Target, the omega subunit of bacterial DNA-directed RNA polymerase: MNVELIEKARVRVPSIPVLVNLVSKRVRQLNMGERPFVKPLSADEDKSDIALREIADGLLIAEVDFGAIARAEAAHSRWSE

Starting antibody Fv: VH: QVQLVQSGAEVKKPGSSVKVSCKASGGTFSSPLFSWVRQAPGQGLEWMGWIVTFSGNTNYAQKFQGRVIITADESSNTAYMELNSLKSEDTAVYYCAKPGYRRTGGIKRPPEGGPDIWGQGTMVTVSS VL: DIVLTQTPLSLPVSLGDQASISCRSSQSLVYSDGNTFLHWYLQKPGQSPKLLIYKVSNRFSGVPDRFSGSGSGTDFTLKISRVEAEDLGVYFCSQNLRGPDITFGAGTKLELK

Here is the predicted structure of the unmutated complex.
């Protein structure tokens, strides 16, 4: 993955694990032939770079239950310290 | 639910410029893509261009290239369309429009059907 | 450079009639995933356009089932099984096959006889 694109995408999705999961899901969609929301820079542009540009533009966002994450993190604070 | 609210009607002289605003309100759950579409009285819809507010990237219809400037203010969730060197044939209602987000495959992204959220329109009259 | 041609440009009807509106594209609107990027909008008098049908045949939220879309590749049809007064206005087909850029047809005015 392109480091400059990762840093741009992290402005919108700061959590690296969430960002990697989002890119992985989008790359599977693009590999199945789904239309990208941004114009590819070339016919051979890496699909992970296309996904990172989509995320940096706010065209993709993670489907995350923030309530469930907050509850899990509260439970884990006893265990992870 | 996202609403697009546009600036008020304007009367302009030929050769001048107009700048129409479009503010998205009612949440952060619409995509950052704004499109501008105009409609002359009694005529059809004419796409002018789009902007992605997060990057500032734009694309303009060739007819308007060189006369239209689409800008945005991400912090206020507002897009702007400026049309320069106005002529009487620029008399029209100017719409902004944007797609919402839709859940697909564990992610949220714009629906593929084009814009489903439209502003109320701004009448721009260009007369001598 | 995709051109959309609508016919007819004006369609006079009586309430309760079936109406049929055609849209023809100069190029195929089928993307490599098999989806077809042809959509229909209704603009009622004095209102902004509203999305009715996306990707040929999918009704947008809140659109009554008397509206149906069909077609393939380059030839598309919007049907209204029983016209009601609130259906009057101008119908536009549109395409966005190659990104957020939009092309509109010229419109078909559905009006009372």
């Amino acid at each position: 993955m392109n480091v400059e694109l990762i840093e741009k995408a992290r402005v919108r999705v700061p959590s690296i694990p969430v960002l990697v999961n989002l890119v992985s899901k989008r790359v599977r969609q693009l590999n199945m032939g789904e239309r990208p929301f941004v114009k590819p820079l070339s016919a051979d542009e890496d699909k992970s770079d296309i996904a990172l540009r989509e995320i940096a533009d706010g065209l993709l966002i993670a489907e995350v239950d923030f309530g469930a994450i907050a509850r899990a993190e509260a439970a884990h604070s006893r265990w992870s310290e | 639910q996202v609403q697009l609210v546009q600036s008020g009607a304007e009367v302009k002289k030929p050769g001048s410029s107009v700048k129409v605003s479009c503010k998205a309100s009612g949440g952060t759950f619409s995509s950052p893509l704004f499109s501008w579409v105009r409609q002359a009285p009694g005529q059809g819809l004419e796409w002018m261009g789009w902007i992605v507010t997060f990057s500032g990237n734009t694309n303009y219809a060739q007819k308007f290239q060189g006369r239209v400037i689409i800008t945005a203010d991400e912090s206020s969730n507002t897009a702007y369309m400026e049309l320069n060197s106005l002529k009487s044939e620029d008399t029209a209602v100017y719409y902004c429009a944007k797609p919402g987000y839709r859940r697909t495959g564990g992610i949220k992204r714009p629906p593929e059907g084009g814009p489903d959220i439209w502003g109320q329109g701004t009448m721009v009259t260009v007369s001598s | 450079d995709i051109v959309l041609t609508q016919t007819p440009l004006s369609l006079p009807v009586s309430l309760g009639d079936q109406a049929s509106i055609s849209c023809r594209s100069s190029q195929s609107l089928v993307y490599s995933d098999g989806n077809t990027f042809l959509h229909w909008y209704l603009q009622k008098p004095g209102q902004s356009p509203k999305l009715l049908i996306y990707k040929v045949s999918n009704r947008f939220s809140g659109v009554p089932d008397r509206f149906s879309g069909s077609g393939s590749g380059t030839d598309f049809t919007l049907k209204i099984s029983r016209v009601e007064a609130e259906d009057l206005g101008v119908y536009f087909c549109s395409q966005n096959l190659r990104g957020p850029d939009i092309t509109f047809g010229a419109g078909t005015k559905l009006e009372l006889k």

The site combined helical residues, including Arg12, Leu22, Lys25, Arg26, Gln29 and Asp57, with two loop stretches, Gly33 to Lys39 and Gly58 to Glu63. Binder residues are marked HC (heavy chain) or LC (light chain) and numbered sequentially along each chain; unmarked residues are the target's. All structures and binding effects were computed, not measured, and may be mistaken. The starting Fv had no reliable modelled position on the target.

The first variant, HC P110V with LC G99T, probably boosted affinity, per the model, and became the working design. The Fv now docked, with HC Val110 in CDR-H3 resting on Phe37 and Leu59 and forming a backbone hydrogen bond with Leu59. Valine has the backbone NH that proline lacks, which may have allowed this pairing. LC Thr99 in CDR-L3 only grazed Arg35 and Phe37, though its contribution could not be separated out.

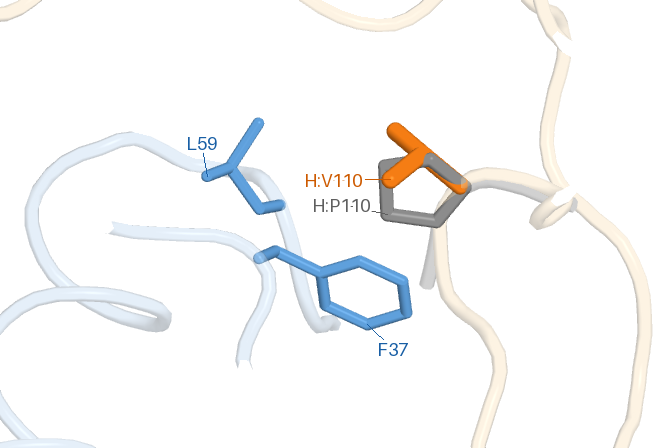
HC P110V near Phe37 and Leu59, with the old binder laid onto the new pose, the old side chain gray, the new one orange and target residues blue. In every panel, a dashed line is a polar contact in that particular model; some don't hold up in repeat predictions, and the text doesn't count them.

For this binder, HC K108E with HC V110A was predicted to hinder binding. HC Lys108 had lain against Ile61 and paired with its backbone, much as HC Val110 did with Leu59. The variant no longer docked reliably. Alanine offers less nonpolar surface and glutamate reverses a charge, so either could have unsettled the pairing.

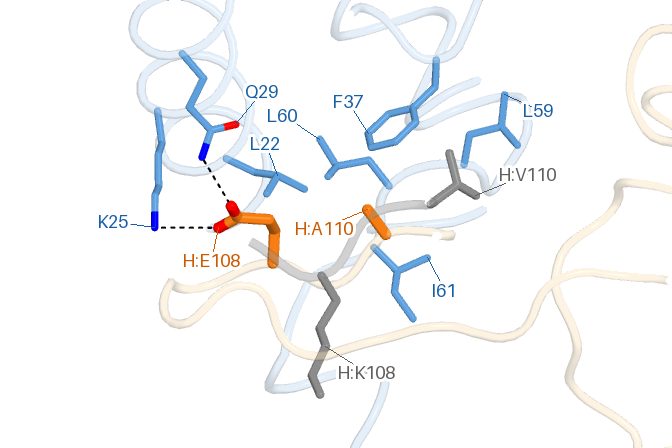
HC K108E and V110A, with target residues including Phe37, Leu59 and Ile61.

With HC I107N and LC N96Y, the modelled grip was far worse. HC Ile107 had nestled among Leu22, Lys25, Arg26 and Leu60, while the backbone of LC Asn96 had hydrogen-bonded to Arg35. No dependable pose remained. Polar asparagine seemed a poor fit among leucines and long aliphatic stems, but the bulky tyrosine may also have interfered.

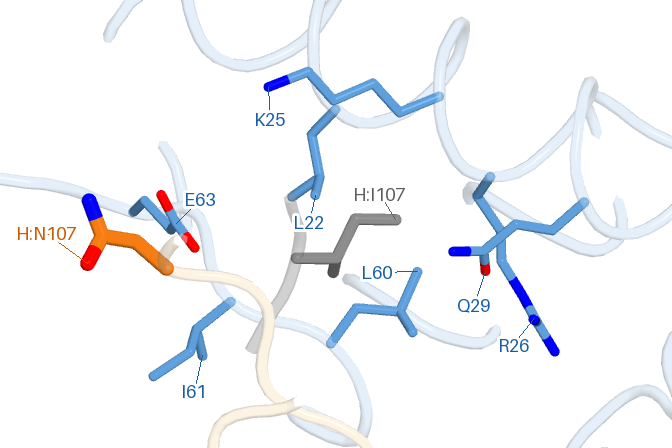
HC I107N near Leu22, Lys25, Arg26 and Leu60, with the variant laid onto the earlier pose.

LC D33S with LC L97V likely raised affinity, according to the model, and both swaps were kept. LC Asp33 in CDR-L1 had sat against Gly33 and Glu34, whereas serine made no lasting contact. LC Val97 merely brushed Arg35, losing leucine's backbone hydrogen bond to it. Meanwhile, LC Tyr31 settled onto Gly33 and Pro36, and LC Ser32 onto Gly33. Removing a negative charge beside Glu34 plausibly let this loop seat better.

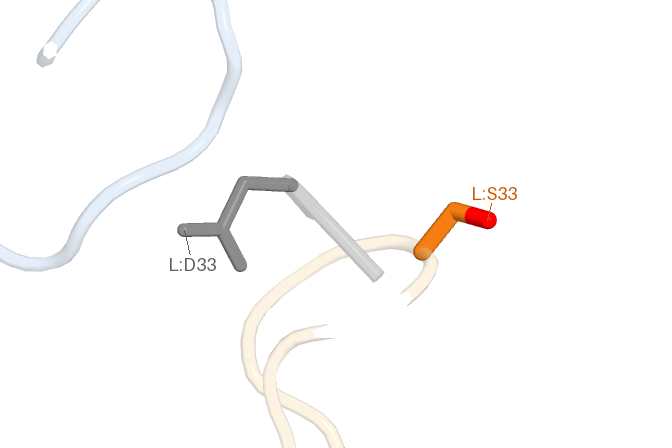
LC D33S, with the old binder laid onto the new pose and no target residue close enough to draw.

LC S33D with LC T99G was predicted to hinder binding severely. In the working design, LC Thr99 had come to hydrogen-bond with Arg35 and the Pro36 backbone while touching Val38. Glycine removed its hydroxyl and methyl groups, aspartate brought back the charge, and the pose became uncertain. An earlier design had docked with LC Asp33, which suggested that losing threonine mattered.

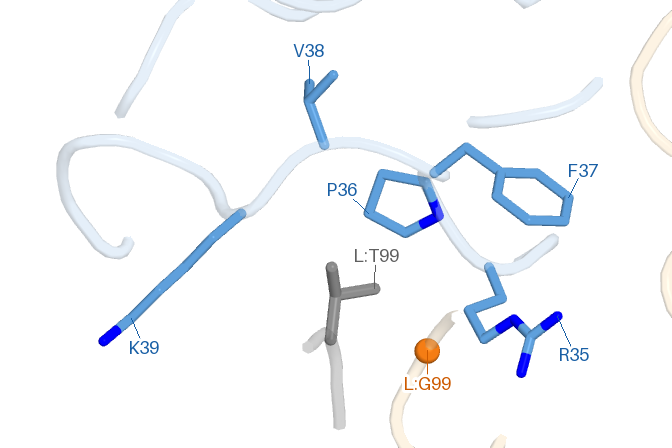
LC T99G, with target residues Arg35 through Lys39.

With HC P32L alone, the Fv was expected to grip much worse. HC Pro32 in CDR-H1 had rested on Gly58, and with leucine the model found no convincing placement. Glycine lets a partner approach the backbone closely, so leucine may have been too large, or the loop may have needed proline's rigidity.

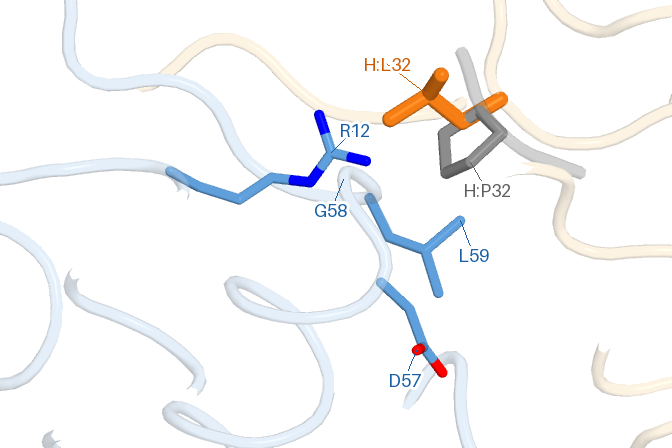
HC P32L near Arg12, Asp57, Gly58 and Leu59.

Per the model, HC T104S with HC K108L probably lowered affinity. HC Ser104 hydrogen-bonded to Gln29, which threonine had only skimmed, but the pose shifted and HC Leu108 lay on Arg26 instead of Ile61. HC Arg109 took over the backbone pairing with Ile61, and HC Ile107 paired with Glu63, suggesting that CDR-H3 had slipped register. HC Arg109 gained a salt bridge to Glu63 and escaped Arg26's like charge, but gave up its bonds to Gln29 and Glu34, apparently a poor trade.

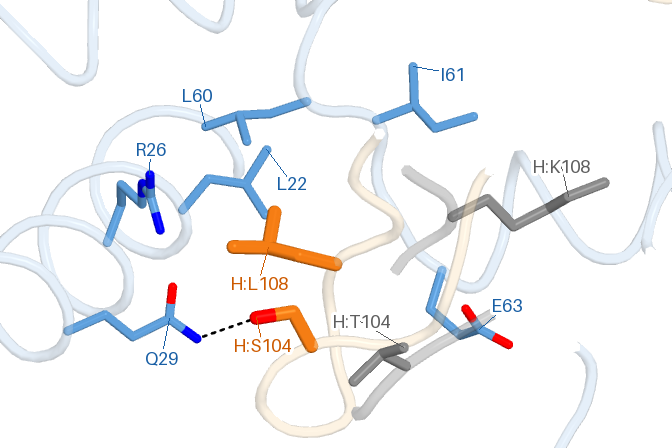
HC K108L and T104S near Arg26, Gln29, Ile61 and Glu63, with the old binder laid onto the new pose.

HC P111I helped predicted binding and joined the working design. Proline had made only glancing contact with Phe37, and isoleucine had no persistent contact at all, so the contacts did not explain the gain. Releasing proline's constraint may have eased the backbone beside HC Val110.

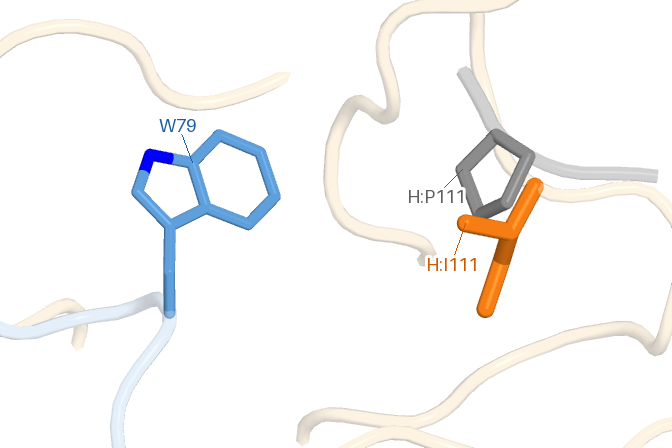
HC P111I, with the target's Trp79.

With HC R103K and HC V110E, the computed grip was far weaker. HC Lys103 preserved arginine's packing and salt bridge with Glu63. HC Glu110 still touched Phe37 but lost both the packing and the backbone bond with Leu59, making a charge on this nonpolar patch the likelier cause. LC Ser32 also left Gly33, and new contacts with Leu59, Glu34 and Lys39 elsewhere did not compensate.

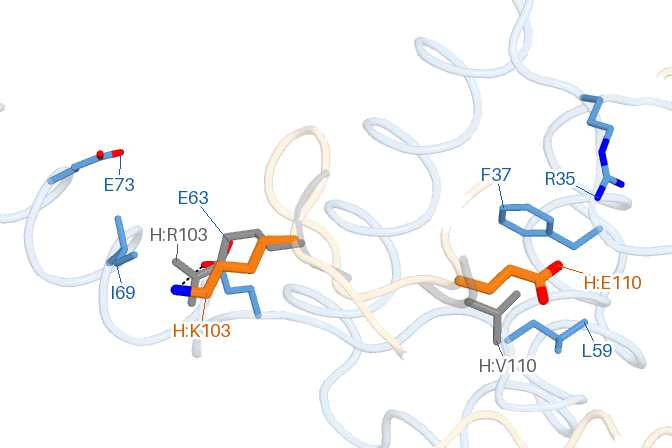
HC V110E and R103K, with target residues including Phe37, Leu59 and Glu63.

LC I102Y probably left affinity about unchanged, per the model, and was not kept. Neither side chain at this CDR-L3 position engaged the target steadily. HC Ile107 picked up a contact with Gln29, to no evident benefit.

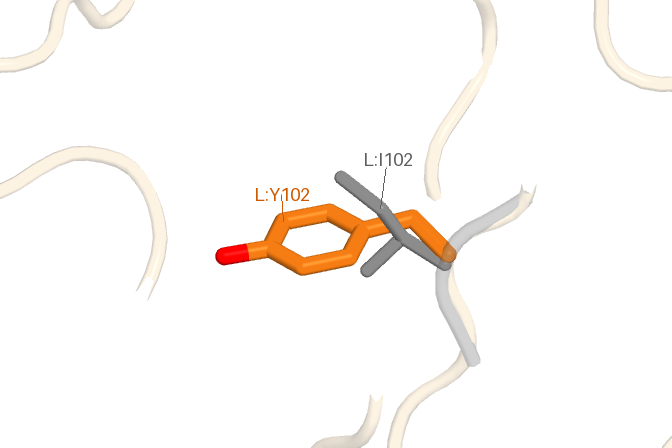
LC I102Y, with no target residue close enough to draw.

HC R109Y with LC S61F was predicted to hinder binding greatly. HC Arg109 had formed a salt bridge with Glu34 and a hydrogen bond with Gln29 while lying across Phe37 and Leu60. Tyrosine only leaned on Gln29 and Leu60. HC Thr104 lost its bond to Gln29 and HC Ile107 left Arg26, although HC Gly106 gained a backbone bond with Glu63. LC position 61, in CDR-L2, had no stable contact either way, which pointed toward the HC swap.

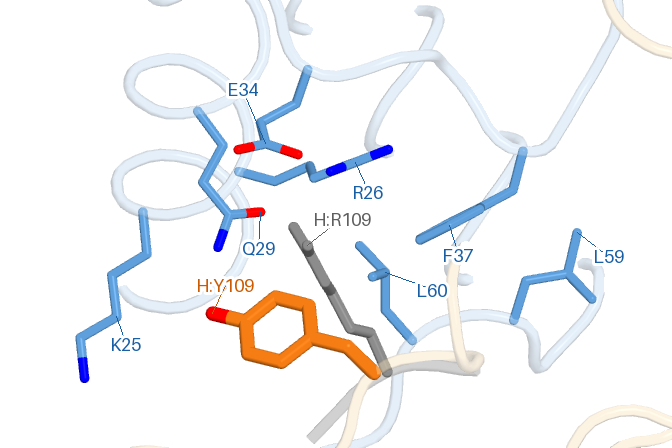
HC R109Y, with target residues including Arg26, Gln29, Glu34, Phe37 and Leu60.

With HC Y101V, the Fv gripped far worse in the model. HC Tyr101 in CDR-H3 had covered Gly58 and Ile61 and hydrogen-bonded to the Gly58 backbone. Valine retained only Ile61, suggesting that the position needed tyrosine's reach and hydroxyl as well as nonpolar bulk.

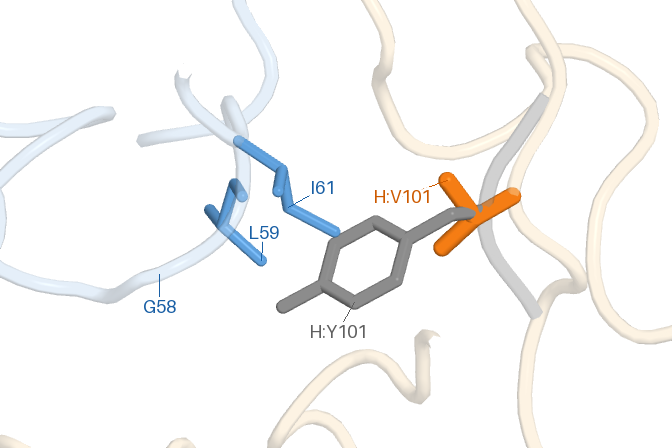
HC Y101V near Gly58, Leu59 and Ile61.

HC P32L with HC Y101G was expected to lower affinity sharply. Both original residues had touched Gly58, and without them no trustworthy pose emerged. HC P32L had done as much alone, so the added cost of glycine could not be judged.

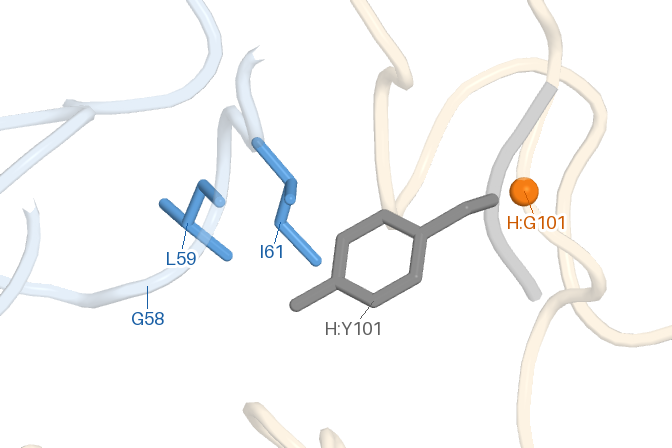
HC Y101G near Gly58, Leu59 and Ile61.

LC F37Y with LC V97L helped binding in the prediction, and both swaps were carried forward. LC Tyr37 in CDR-L1 kept phenylalanine's packing on Arg35 and added a hydrogen bond to its backbone. LC Asn35 also gained a bond to the Met32 backbone and contacts with Gly33 and Glu34. LC Leu97, like valine, hardly reached Arg35, so the new hydroxyl was the more plausible source of the gain.

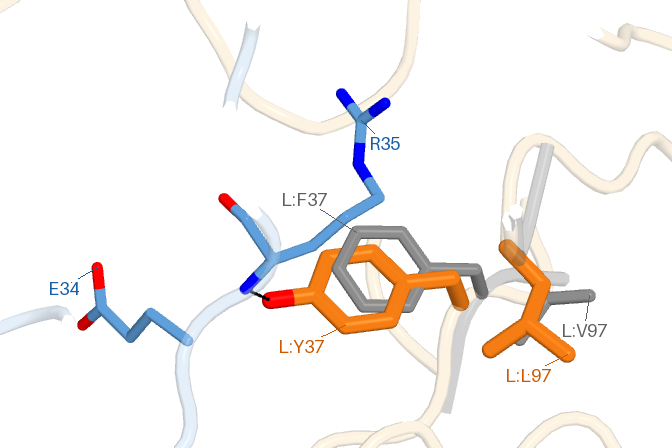
LC F37Y and V97L near Glu34 and Arg35.

With HC R109Y and LC S33N, the predicted grip was much poorer. LC Asn33 pressed on Gly33 and Glu34, where serine had just skirted Met32 and Gly33. This time HC Tyr109 kept the Gln29 hydrogen bond and the packing on Phe37 and Leu60, but it could not form the Glu34 salt bridge. The earlier rearrangement of HC Thr104, Gly106 and Ile107 recurred, and HC Glu112 left Phe37.

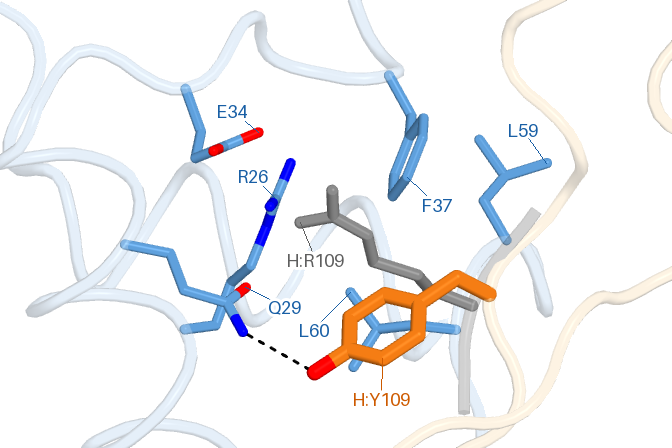
HC R109Y near Gln29, Glu34, Phe37 and Leu60.

HC R109Y by itself probably lowered affinity steeply, per the model, so it needed no accompanying swap to do the damage. Tyrosine again held Gln29, Phe37 and Leu60 without the salt bridge. The same neighbors rearranged, and LC Asn35 lost its bond to Met32, while HC Arg103 gained packing on Glu63. Arginine's pairing with Glu34 and its fit within the loop seemed to outweigh any repulsion from Arg26.

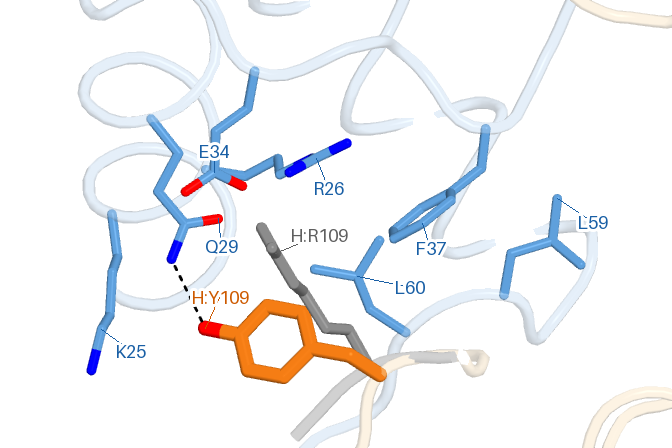
HC R109Y, with target residues including Lys25, Arg26, Gln29 and Glu34.

HC S55P with LC Y37K was predicted to hinder binding badly. HC Ser55 in CDR-H2 had hydrogen-bonded to Asp57, and LC Tyr37 had held Arg35. The Fv adopted a different pose, with HC Pro55 on Pro14 and LC Lys37 scarcely reaching Asp57. Proline cannot donate a hydrogen bond and lysine would have faced a like charge at Arg35, so either could have displaced it.

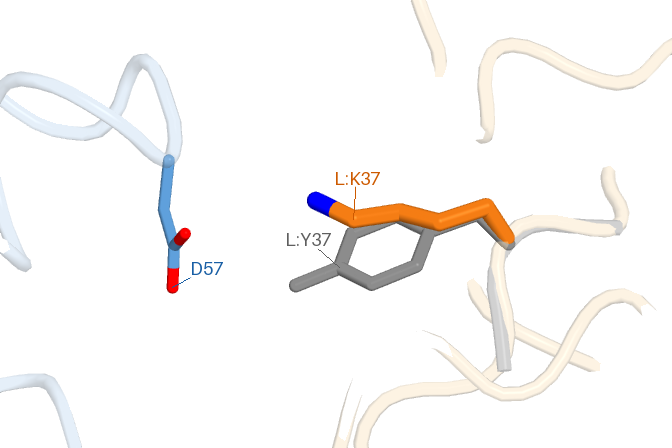
LC Y37K near Asp57, with the old binder laid onto the new pose.

The best design carried HC P110V and P111I with LC D33S, F37Y and G99T, and had LC Leu97 restored. Its predicted binding was far better than the start's, with a confidently modelled interface.

Final Fv: VH: QVQLVQSGAEVKKPGSSVKVSCKASGGTFSSPLFSWVRQAPGQGLEWMGWIVTFSGNTNYAQKFQGRVIITADESSNTAYMELNSLKSEDTAVYYCAKPGYRRTGGIKRVIEGGPDIWGQGTMVTVSS VL: DIVLTQTPLSLPVSLGDQASISCRSSQSLVYSSGNTYLHWYLQKPGQSPKLLIYKVSNRFSGVPDRFSGSGSGTDFTLKISRVEAEDLGVYFCSQNLRTPDITFGAGTKLELK

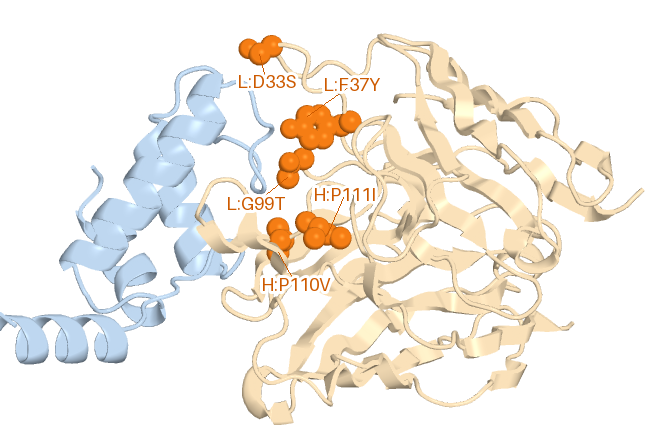
The final complex, with the target pale blue, the binder pale orange and side chains that differ from the start as orange spheres.

The predictions favored a CDR-H3 paired backbone to backbone with the target, HC Lys108 with Ile61 and HC Val110 with Leu59. Around that pairing they favored branched nonpolar side chains at HC 107, against Leu22, Lys25 and Arg26, and at HC 110, against Phe37 and Leu59. Single swaps gave the firmest support, backing HC Arg109 for Glu34, HC Tyr101 and compact HC Pro32 for Gly58, and isoleucine over proline at HC 111. HC Arg103 met Glu63, HC Ser55 met Asp57, and the untested HC Phe54 and Glu74 engaged Arg12.

On the light chain, the model preferred hydroxyl-bearing LC Tyr37 and Thr99 to bond with Arg35 and Pro36, and a small neutral residue at LC 33, though that evidence came from paired swaps. The predictions argued against acid beside Glu34 or on the Phe37 and Leu59 patch, a polar residue at HC 107, leucine at HC 32, a shorter side chain at HC 101, and trading the charge of HC Arg109 for an aromatic ring.